A binder for the SCP-like extracellular protein of Dethiobacter alkaliphilus faces a mixed chemical problem. The site combines an exposed strand edge, whose backbone offers hydrogen bonds, with aromatic side chains, small polar groups and a positively charged arginine. The binder here is a nanobody of 118 residues. All structures and binding effects described are predicted by computation, and none has been measured at the bench.

Target sequence: MRELINGERRQAGLPPVLLDEALCELAALKAKDMRDNGYFGHRSDGLGTMPELVEASLGSCSRIGENLAMNFPDESSVHRAWMSSAMHRKNILDEGYQRFGFSWVEMGEKGRIYVQVFTGEQ

Starting nanobody: QVQLVESGGGLVQAGGSLRLSCVVSGSLSGVLEAGWYRQAPGKQRELVAAIDTSGNTEYVDSVKGRFTISKDNAKKTVYLQMNSLKPEDTADYFCNLTISTGTLYAVWGQGTQVTVSS

Co-folded model of the target and the binder:
Amino acid sequence: MRELINGERRQAGLPPVLLDEALCELAALKAKDMRDNGYFGHRSDGLGTMPELVEASLGSCSRIGENLAMNFPDESSVHRAWMSSAMHRKNILDEGYQRFGFSWVEMGEKGRIYVQVFTGEQ
Amino acid sequence: QVQLVESGGGLVQAGGSLRLSCVVSGSLSGVLEAGWYRQAPGKQRELVAAIDTSGNTEYVDSVKGRFTISKDNAKKTVYLQMNSLKPEDTADYFCNLTISTGTLYAVWGQGTQVTVSS
Repeated sequence: MRELINGERRQAGLPPVLLDEALCELAALKAKDMRDNGYFGHRSDGLGTMPELVEASLGSCSRIGENLAMNFPDESSVHRAWMSSAMHRKNILDEGYQRFGFSWVEMGEKGRIYVQVFTGEQ
Repeated sequence: QVQLVESGGGLVQAGGSLRLSCVVSGSLSGVLEAGWYRQAPGKQRELVAAIDTSGNTEYVDSVKGRFTISKDNAKKTVYLQMNSLKPEDTADYFCNLTISTGTLYAVWGQGTQVTVSS
């Protein structure tokens, strides 16, 4: 995932984003929450939104973005799909982000749920 | 609910042609892209061809010049014309749609088998 994101950013003349383990843990938490509670969306009844979860867990950031996807077979296919969507592509190519996290969970026959989180400071 | 049904697969000799069809039932609202993927036994599912809402196309290098993706919006159908078929094109072929309704998800057909004999 890191190489796919930073390949796109390099082509756009942007600095790379750094993989952040804490953001990967929050991405995993969100993915498991969606699987375990049977929903797919940015708001969780228990966790709130990703900006709220990041603030509660890691403190305030000036910019937070979240890309969600479901039912793609691998990282290459989900990345390609996010790049085909203007709103999702905007997060990947946002010059205001410095860090990212990524995780997915298997939902059996419903495929995978993917969570990609970006943060930026100042 | 969006459902996809592929057809047109079968057994064909090398150098032959097939046309795959993917009929979409349900709403096309939120569709960003349609695609054809293929999966050979023991391999990962790979993109073959894609077409977006503006008609821009993309192909994997191994099929460029031989395969053509197209769509008919009035018939809600996506096509893959496969010419100059090779044994290495043997696979299950799957149609998909990429749909955005605030989040992003794929819808897949059940697949259609293409077997190319030498």

At the start, the binder's CDR3 loop lies along the target strand, with Leu104 and Ala106 hydrogen-bonded to the backbone of target Met70. Binder Glu33 and Glu58 form salt bridges with target Arg80. Each candidate is built from, and compared with, the best design so far, called the reference.

## G102D

How does G102D stack up against the starting design on binding? It is predicted to come out ahead and becomes the reference. In CDR3, Gly102 only grazes target His42 and His88, whereas Asp102 rests against His42 and makes a backbone hydrogen bond to it. Binder Leu104 also gains a backbone bond with target Leu68. Replacing flexible glycine may steady the loop along the strand.

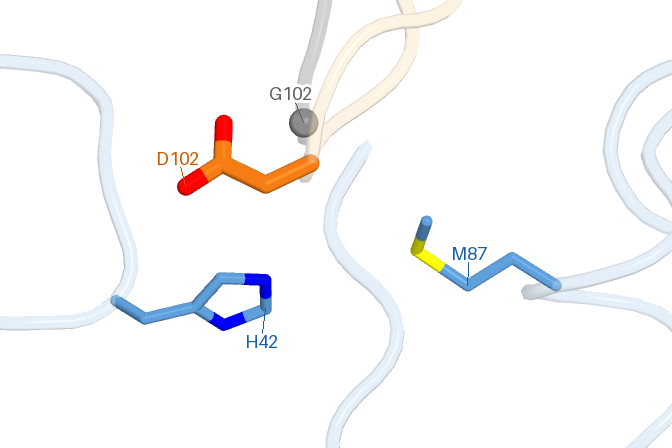
G102D near target His42 and Met87, with the old side chain gray, the new one orange and target residues blue. Dashes in these pictures mark polar contacts in a single prediction; only those that persist from model to model count as bonds in the text.

## L104R

How does L104R change affinity for the target? It is predicted to lower it sharply, so the reference stays. Binder Leu104 sits among target Phe72, Ala81, Trp82 and His88, while its backbone pairs with Leu68 and Met70. With arginine, no reliable binding arrangement emerges. This largely nonpolar pocket probably cannot accommodate a long, charged side chain.

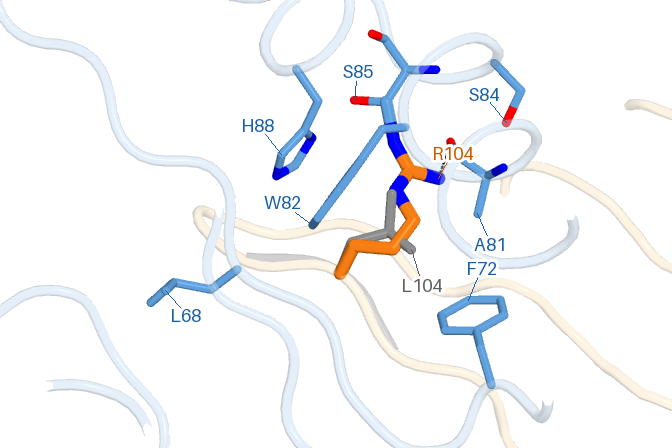
L104R with target residues including Phe72, Ala81, Trp82 and His88.

## T103L/A106I

Does T103L/A106I disrupt association with the target? Yes, severely in the model, and the pair is dropped. Both enlarged CDR3 residues keep their partners, and Leu103 also reaches target Gly41. However, binder Leu104 loses its backbone bond with target Leu68, and binder Asp102 no longer rests on target His42. Extra bulk may displace the loop, though either substitution could be responsible.

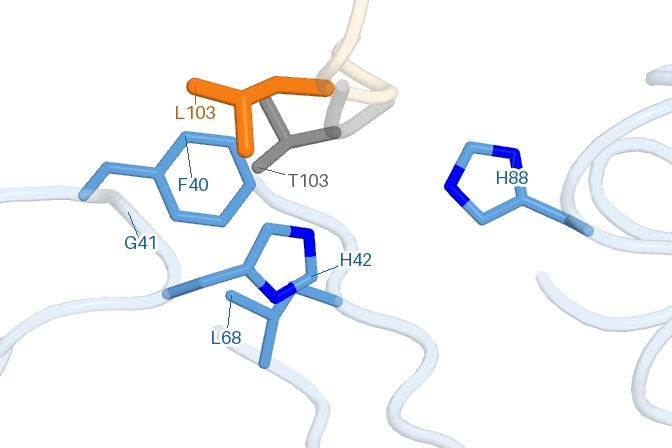
T103L beside target Phe40, Gly41, His42 and Leu68.

## S100N/T101I

Where does S100N/T101I stand against the reference? Its predicted binding falls behind, and it is set aside. In CDR3, Ser100 hydrogen-bonds to target Ser85, which Asn100 only brushes, while Ile101 finds no lasting partner. Binder Asp102 also loses its hold on target His42. The missing hydrogen bonds could explain the decline, but the two substitutions are not separated here.

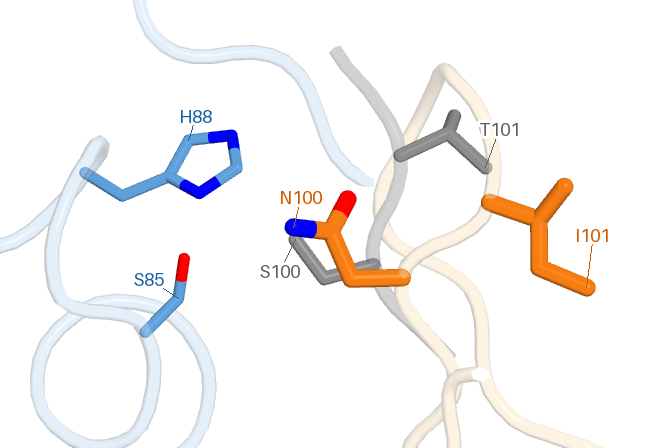
S100N/T101I near target Ser85 and His88.

## T103N/L104D

What does T103N/L104D do to affinity? The computed affinity drops steeply, and the reference stands. Binder Thr103 ordinarily lies against target Phe40 and Leu68, next to Leu104 in its pocket, but this candidate cannot be placed with confidence. Stripping water from an amide and a carboxylate is costly, and these nonpolar surfaces probably offer little in return.

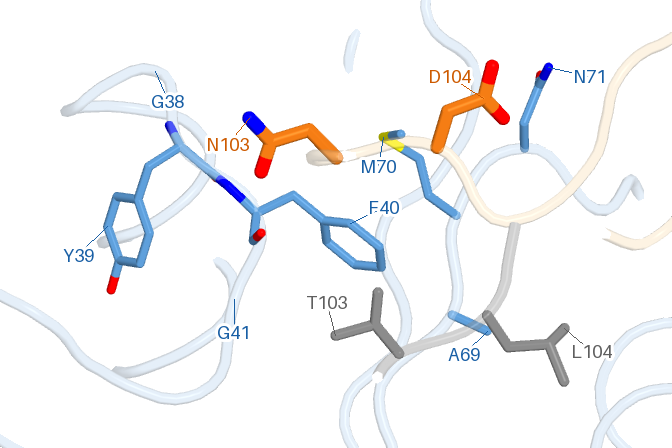
T103N/L104D laid onto the reference's pose, with target residues including Phe40, Ala69 and Met70.

## T101V

Does T101V disrupt the binder's association? Yes, modelled association weakens, so threonine stays. Binder Thr101 makes only glancing contact with target Met87, and Val101 has no steady contact, while neighboring Asp102 loses its packing against target His42. Valine is about the size of threonine but lacks the hydroxyl, which may help maintain the loop's shape.

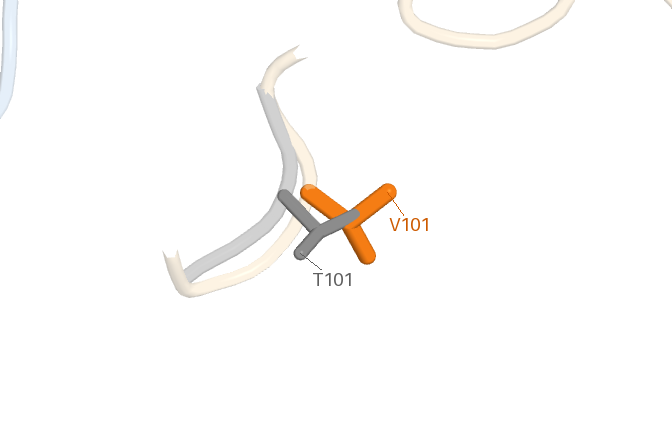
T101V, with no target residue close enough to be drawn.

## S100T/L104N

How does S100T/L104N compare with the reference on binding? It is predicted to trail far behind and is discarded. The substitutions alter both the binder's hydrogen-bond partner for target Ser85 and its pocket residue, and no dependable pose results. A polar amide plausibly suits the pocket poorly even without a charge, although Thr100 may share the blame.

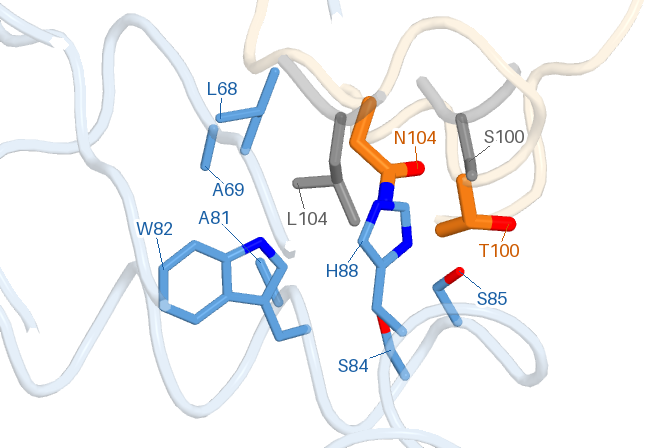
S100T/L104N laid onto the reference's pose, near target Ala81, Trp82, Ser85 and His88.

## T103V/L104V

How does T103V/L104V change affinity? It is expected to raise it, and both valines enter the reference. Binder Val103 still meets target Phe40 and Leu68, and Val104 keeps the pocket contacts and backbone pairing. Elsewhere, binder Leu32 gains contact with target Ser84, binder Thr98 with target Ala81, and binder Asp102 adds a backbone hydrogen bond to target His88. Valine is nonpolar and favors extended strands, which may seat the loop better, but the credit belongs to the pair.

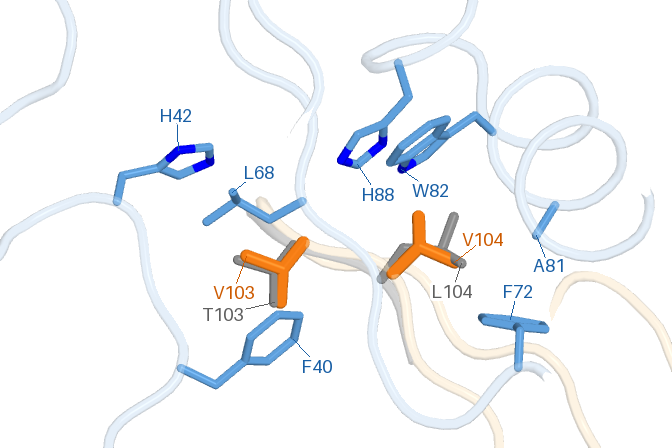
T103V/L104V among target Phe40, Leu68, Phe72, Trp82 and His88.

## S54R

Does S54R disrupt association? No, predicted association is essentially unaffected, and serine is retained. Neither residue at this CDR2 position makes sustained contact with the target, so the added charge presumably stays in solvent.

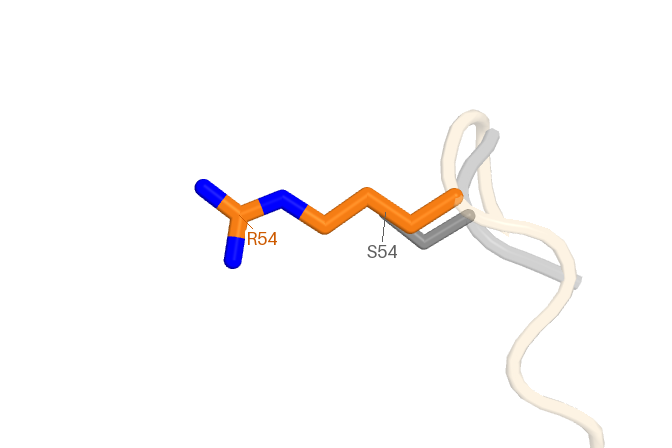
S54R, with no target residue near enough to appear.

## D102F/V103A

How does D102F/V103A stack up against the reference? It is roughly level in predicted binding and is not adopted. Binder Phe102 keeps the backbone bonds to target His42 and His88 and spreads onto Phe40 and Gly41. The smaller binder Ala103 still touches target Phe40 and Leu68. A gain at one position may offset a loss at the other, or both may be neutral.

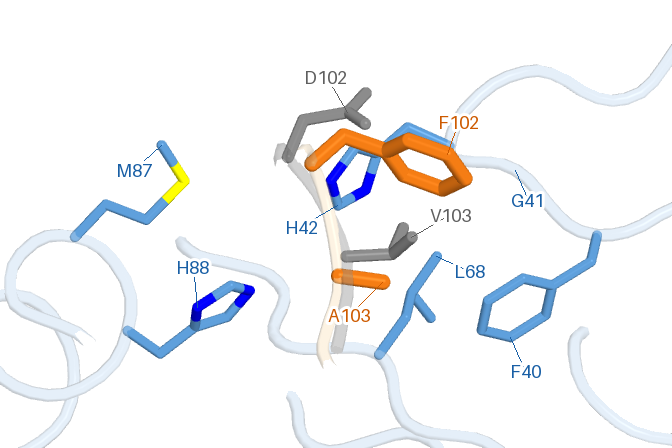
D102F/V103A beside target Phe40, Gly41, His42 and Leu68.

## D102Y/Y105N

What happens to affinity with D102Y/Y105N? It falls greatly in the model, leaving the reference unchanged. Binder Tyr102 preserves the contacts of aspartate. However, binder Tyr105 lies against target Met70, which Asn105 scarcely reaches, and binder Val104 loses contact with target Ala81. Removing the aromatic cover from methionine is a likely cause, though it is not tested alone.

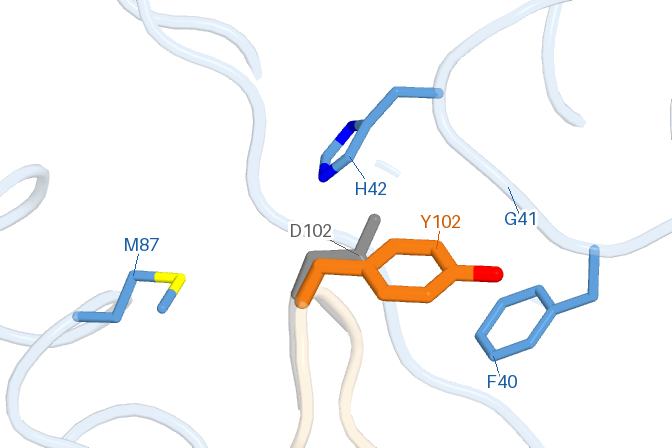
D102Y near target Phe40, Gly41, His42 and Met87.

## S100Y

Does S100Y disrupt association with the target? Yes, computed association is much weaker, and Ser100 stays. The tyrosine leans on target His88 but gives up the hydrogen bond to Ser85. Binder Asp102 loses its backbone bond to target His88 and its packing on His42. The ring seems to crowd a spot that suits a small hydroxyl group.

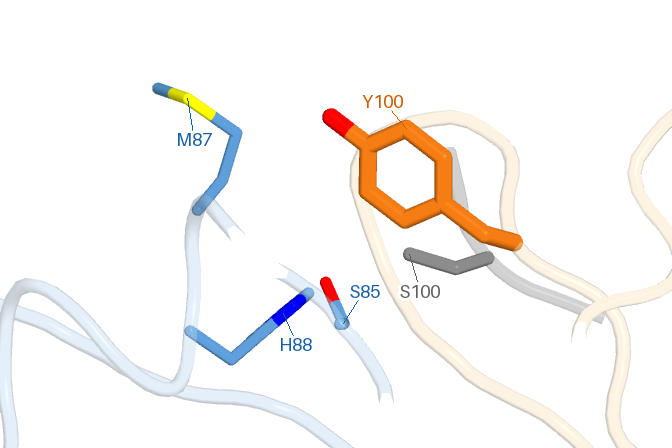
S100Y beside target Ser85, Met87 and His88.

## L32I/E58D

Where does L32I/E58D stand against the reference? It moves ahead in predicted binding, and both substitutions are carried forward. In CDR1, Ile32 touches target Ser84 and Ser85 just as leucine does. In CDR2, Asp58 keeps the salt bridge to target Arg80 and now also nestles against that residue. The shorter acid may fit more snugly, but its contribution cannot be separated from that of Ile32.

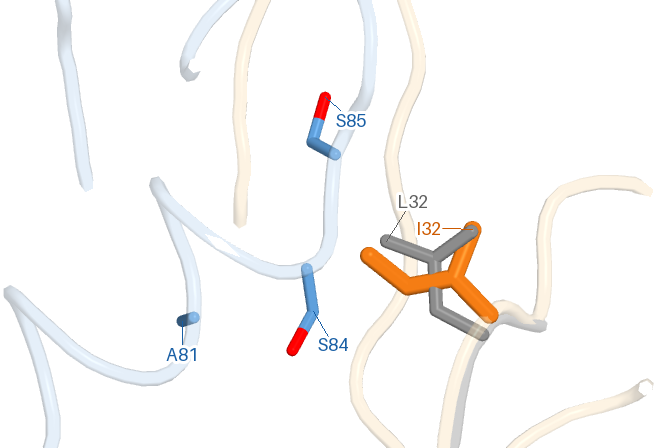
L32I near target Ala81, Ser84 and Ser85.

## E33V/V104Y

How does E33V/V104Y change affinity? A large drop is predicted, and neither substitution is kept. Binder Val33 lacks the charge that pairs Glu33 with target Arg80, and Tyr104 brings a large ring to the pocket that valine occupies. The model settles on no trustworthy pose, so lost attraction and crowding both remain possible explanations.

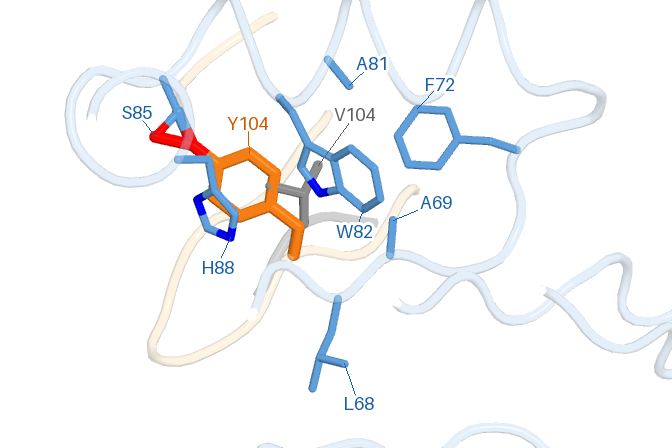
V104Y with target residues including Phe72, Ala81, Trp82 and His88.

## A106Y

Does A106Y disrupt the binder's association? Yes, it is predicted to weaken it, so alanine remains. Binder Tyr106 keeps the backbone bonds to target Met70 and Asn71 and extends to Pro73. Meanwhile, binder Thr98 and Val104 lose touch with target Ala81, and binder Asp58 loses its packing against target Arg80. The ring may lever the binder away from the helix.

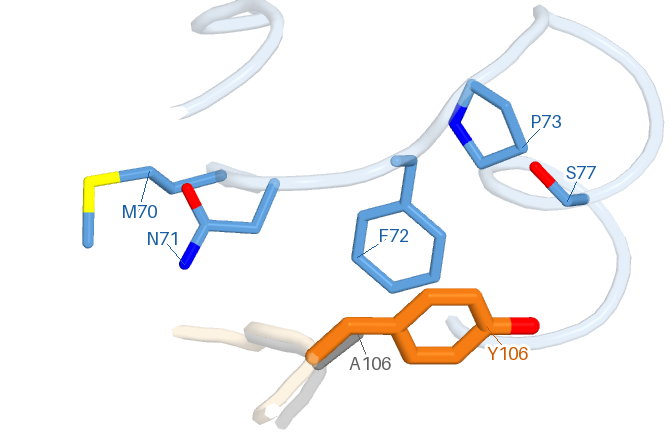
A106Y beside target Met70, Asn71, Phe72 and Pro73.

## A106G

How does A106G compare with the reference? The two are about level in modelled binding, and the reference is kept. Binder Gly106 gives up alanine's packing against target Asn71 and Phe72 but retains the backbone bonds to Met70 and Asn71. This suggests that the position works mainly through its backbone.

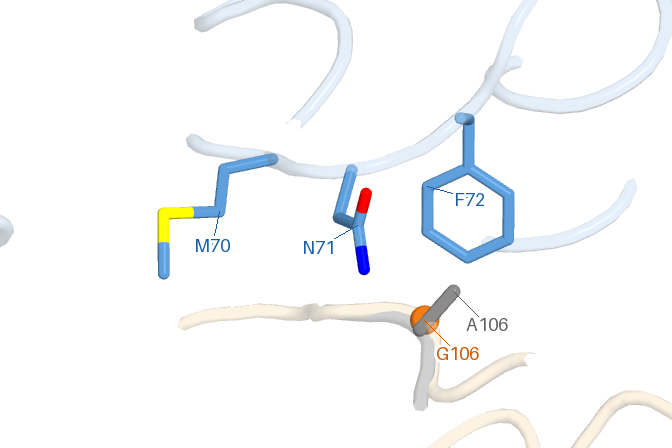
A106G beside target Met70, Asn71 and Phe72.

## E33W/S100K

What does E33W/S100K do to affinity? It lowers the expected affinity greatly and is rejected. Binder Trp33 lies against target Arg80 and hydrogen-bonds to Ser84, but its salt bridge is gone. Binder Lys100 touches target Ser85 without serine's hydrogen bond, and binder Leu47 and Asp58 lose packing against Arg80. The new contacts apparently fail to repay these losses, with each substitution's share unknown.

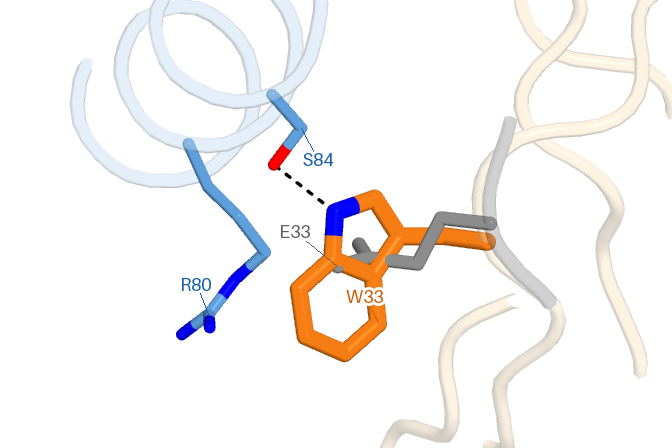
E33W near target Arg80 and Ser84.

## What this target wants from a binder

The best design overall carries L32I/E58D/G102D/T103V/L104V. It is predicted to bind far better than the start, with a confidently modelled interface.

Final nanobody: QVQLVESGGGLVQAGGSLRLSCVVSGSLSGVIEAGWYRQAPGKQRELVAAIDTSGNTDYVDSVKGRFTISKDNAKKTVYLQMNSLKPEDTADYFCNLTISTDVVYAVWGQGTQVTVSS

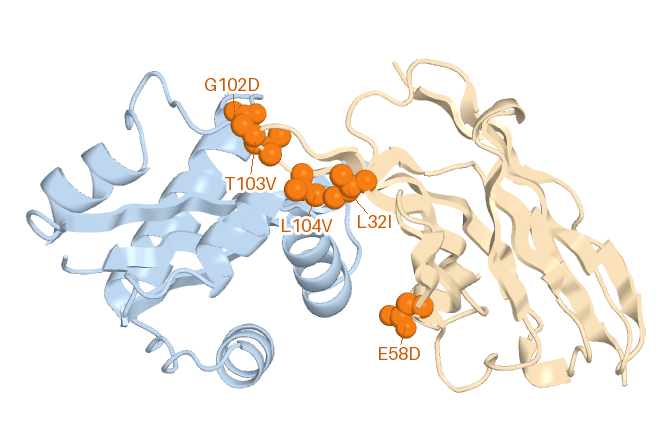
The whole final complex, with the target pale blue, the binder pale orange and side chains that differ from the start as orange spheres.

The predictions favor a CDR3 that pairs with the target strand through the backbones of binder residues 104 and 106. Position 104 suits a moderately sized aliphatic side chain, valine or leucine. Arginine there is strongly disfavored, as are the paired substitutions containing aspartate, asparagine or tyrosine. Position 106 does best kept small, as alanine or glycine. Alongside them, the favored design places binder Val103 against target Phe40 and Leu68, and binder Tyr105 over target Met70.

Earlier in the loop, the predictions favor the small hydroxyl residues Ser100 and Thr101, and a residue 102 that makes backbone bonds to target His42 and His88. Aspartate serves there, though its charge appears dispensable. Outside CDR3, they favor binder Ile32 against target Ser84 and Ser85, together with the acids Glu33 and Asp58 around target Arg80.

The changes to avoid, on these predictions, are polar groups in the pocket and extra bulk at binder positions 100 and 106, where a new local contact tends to cost established ones elsewhere.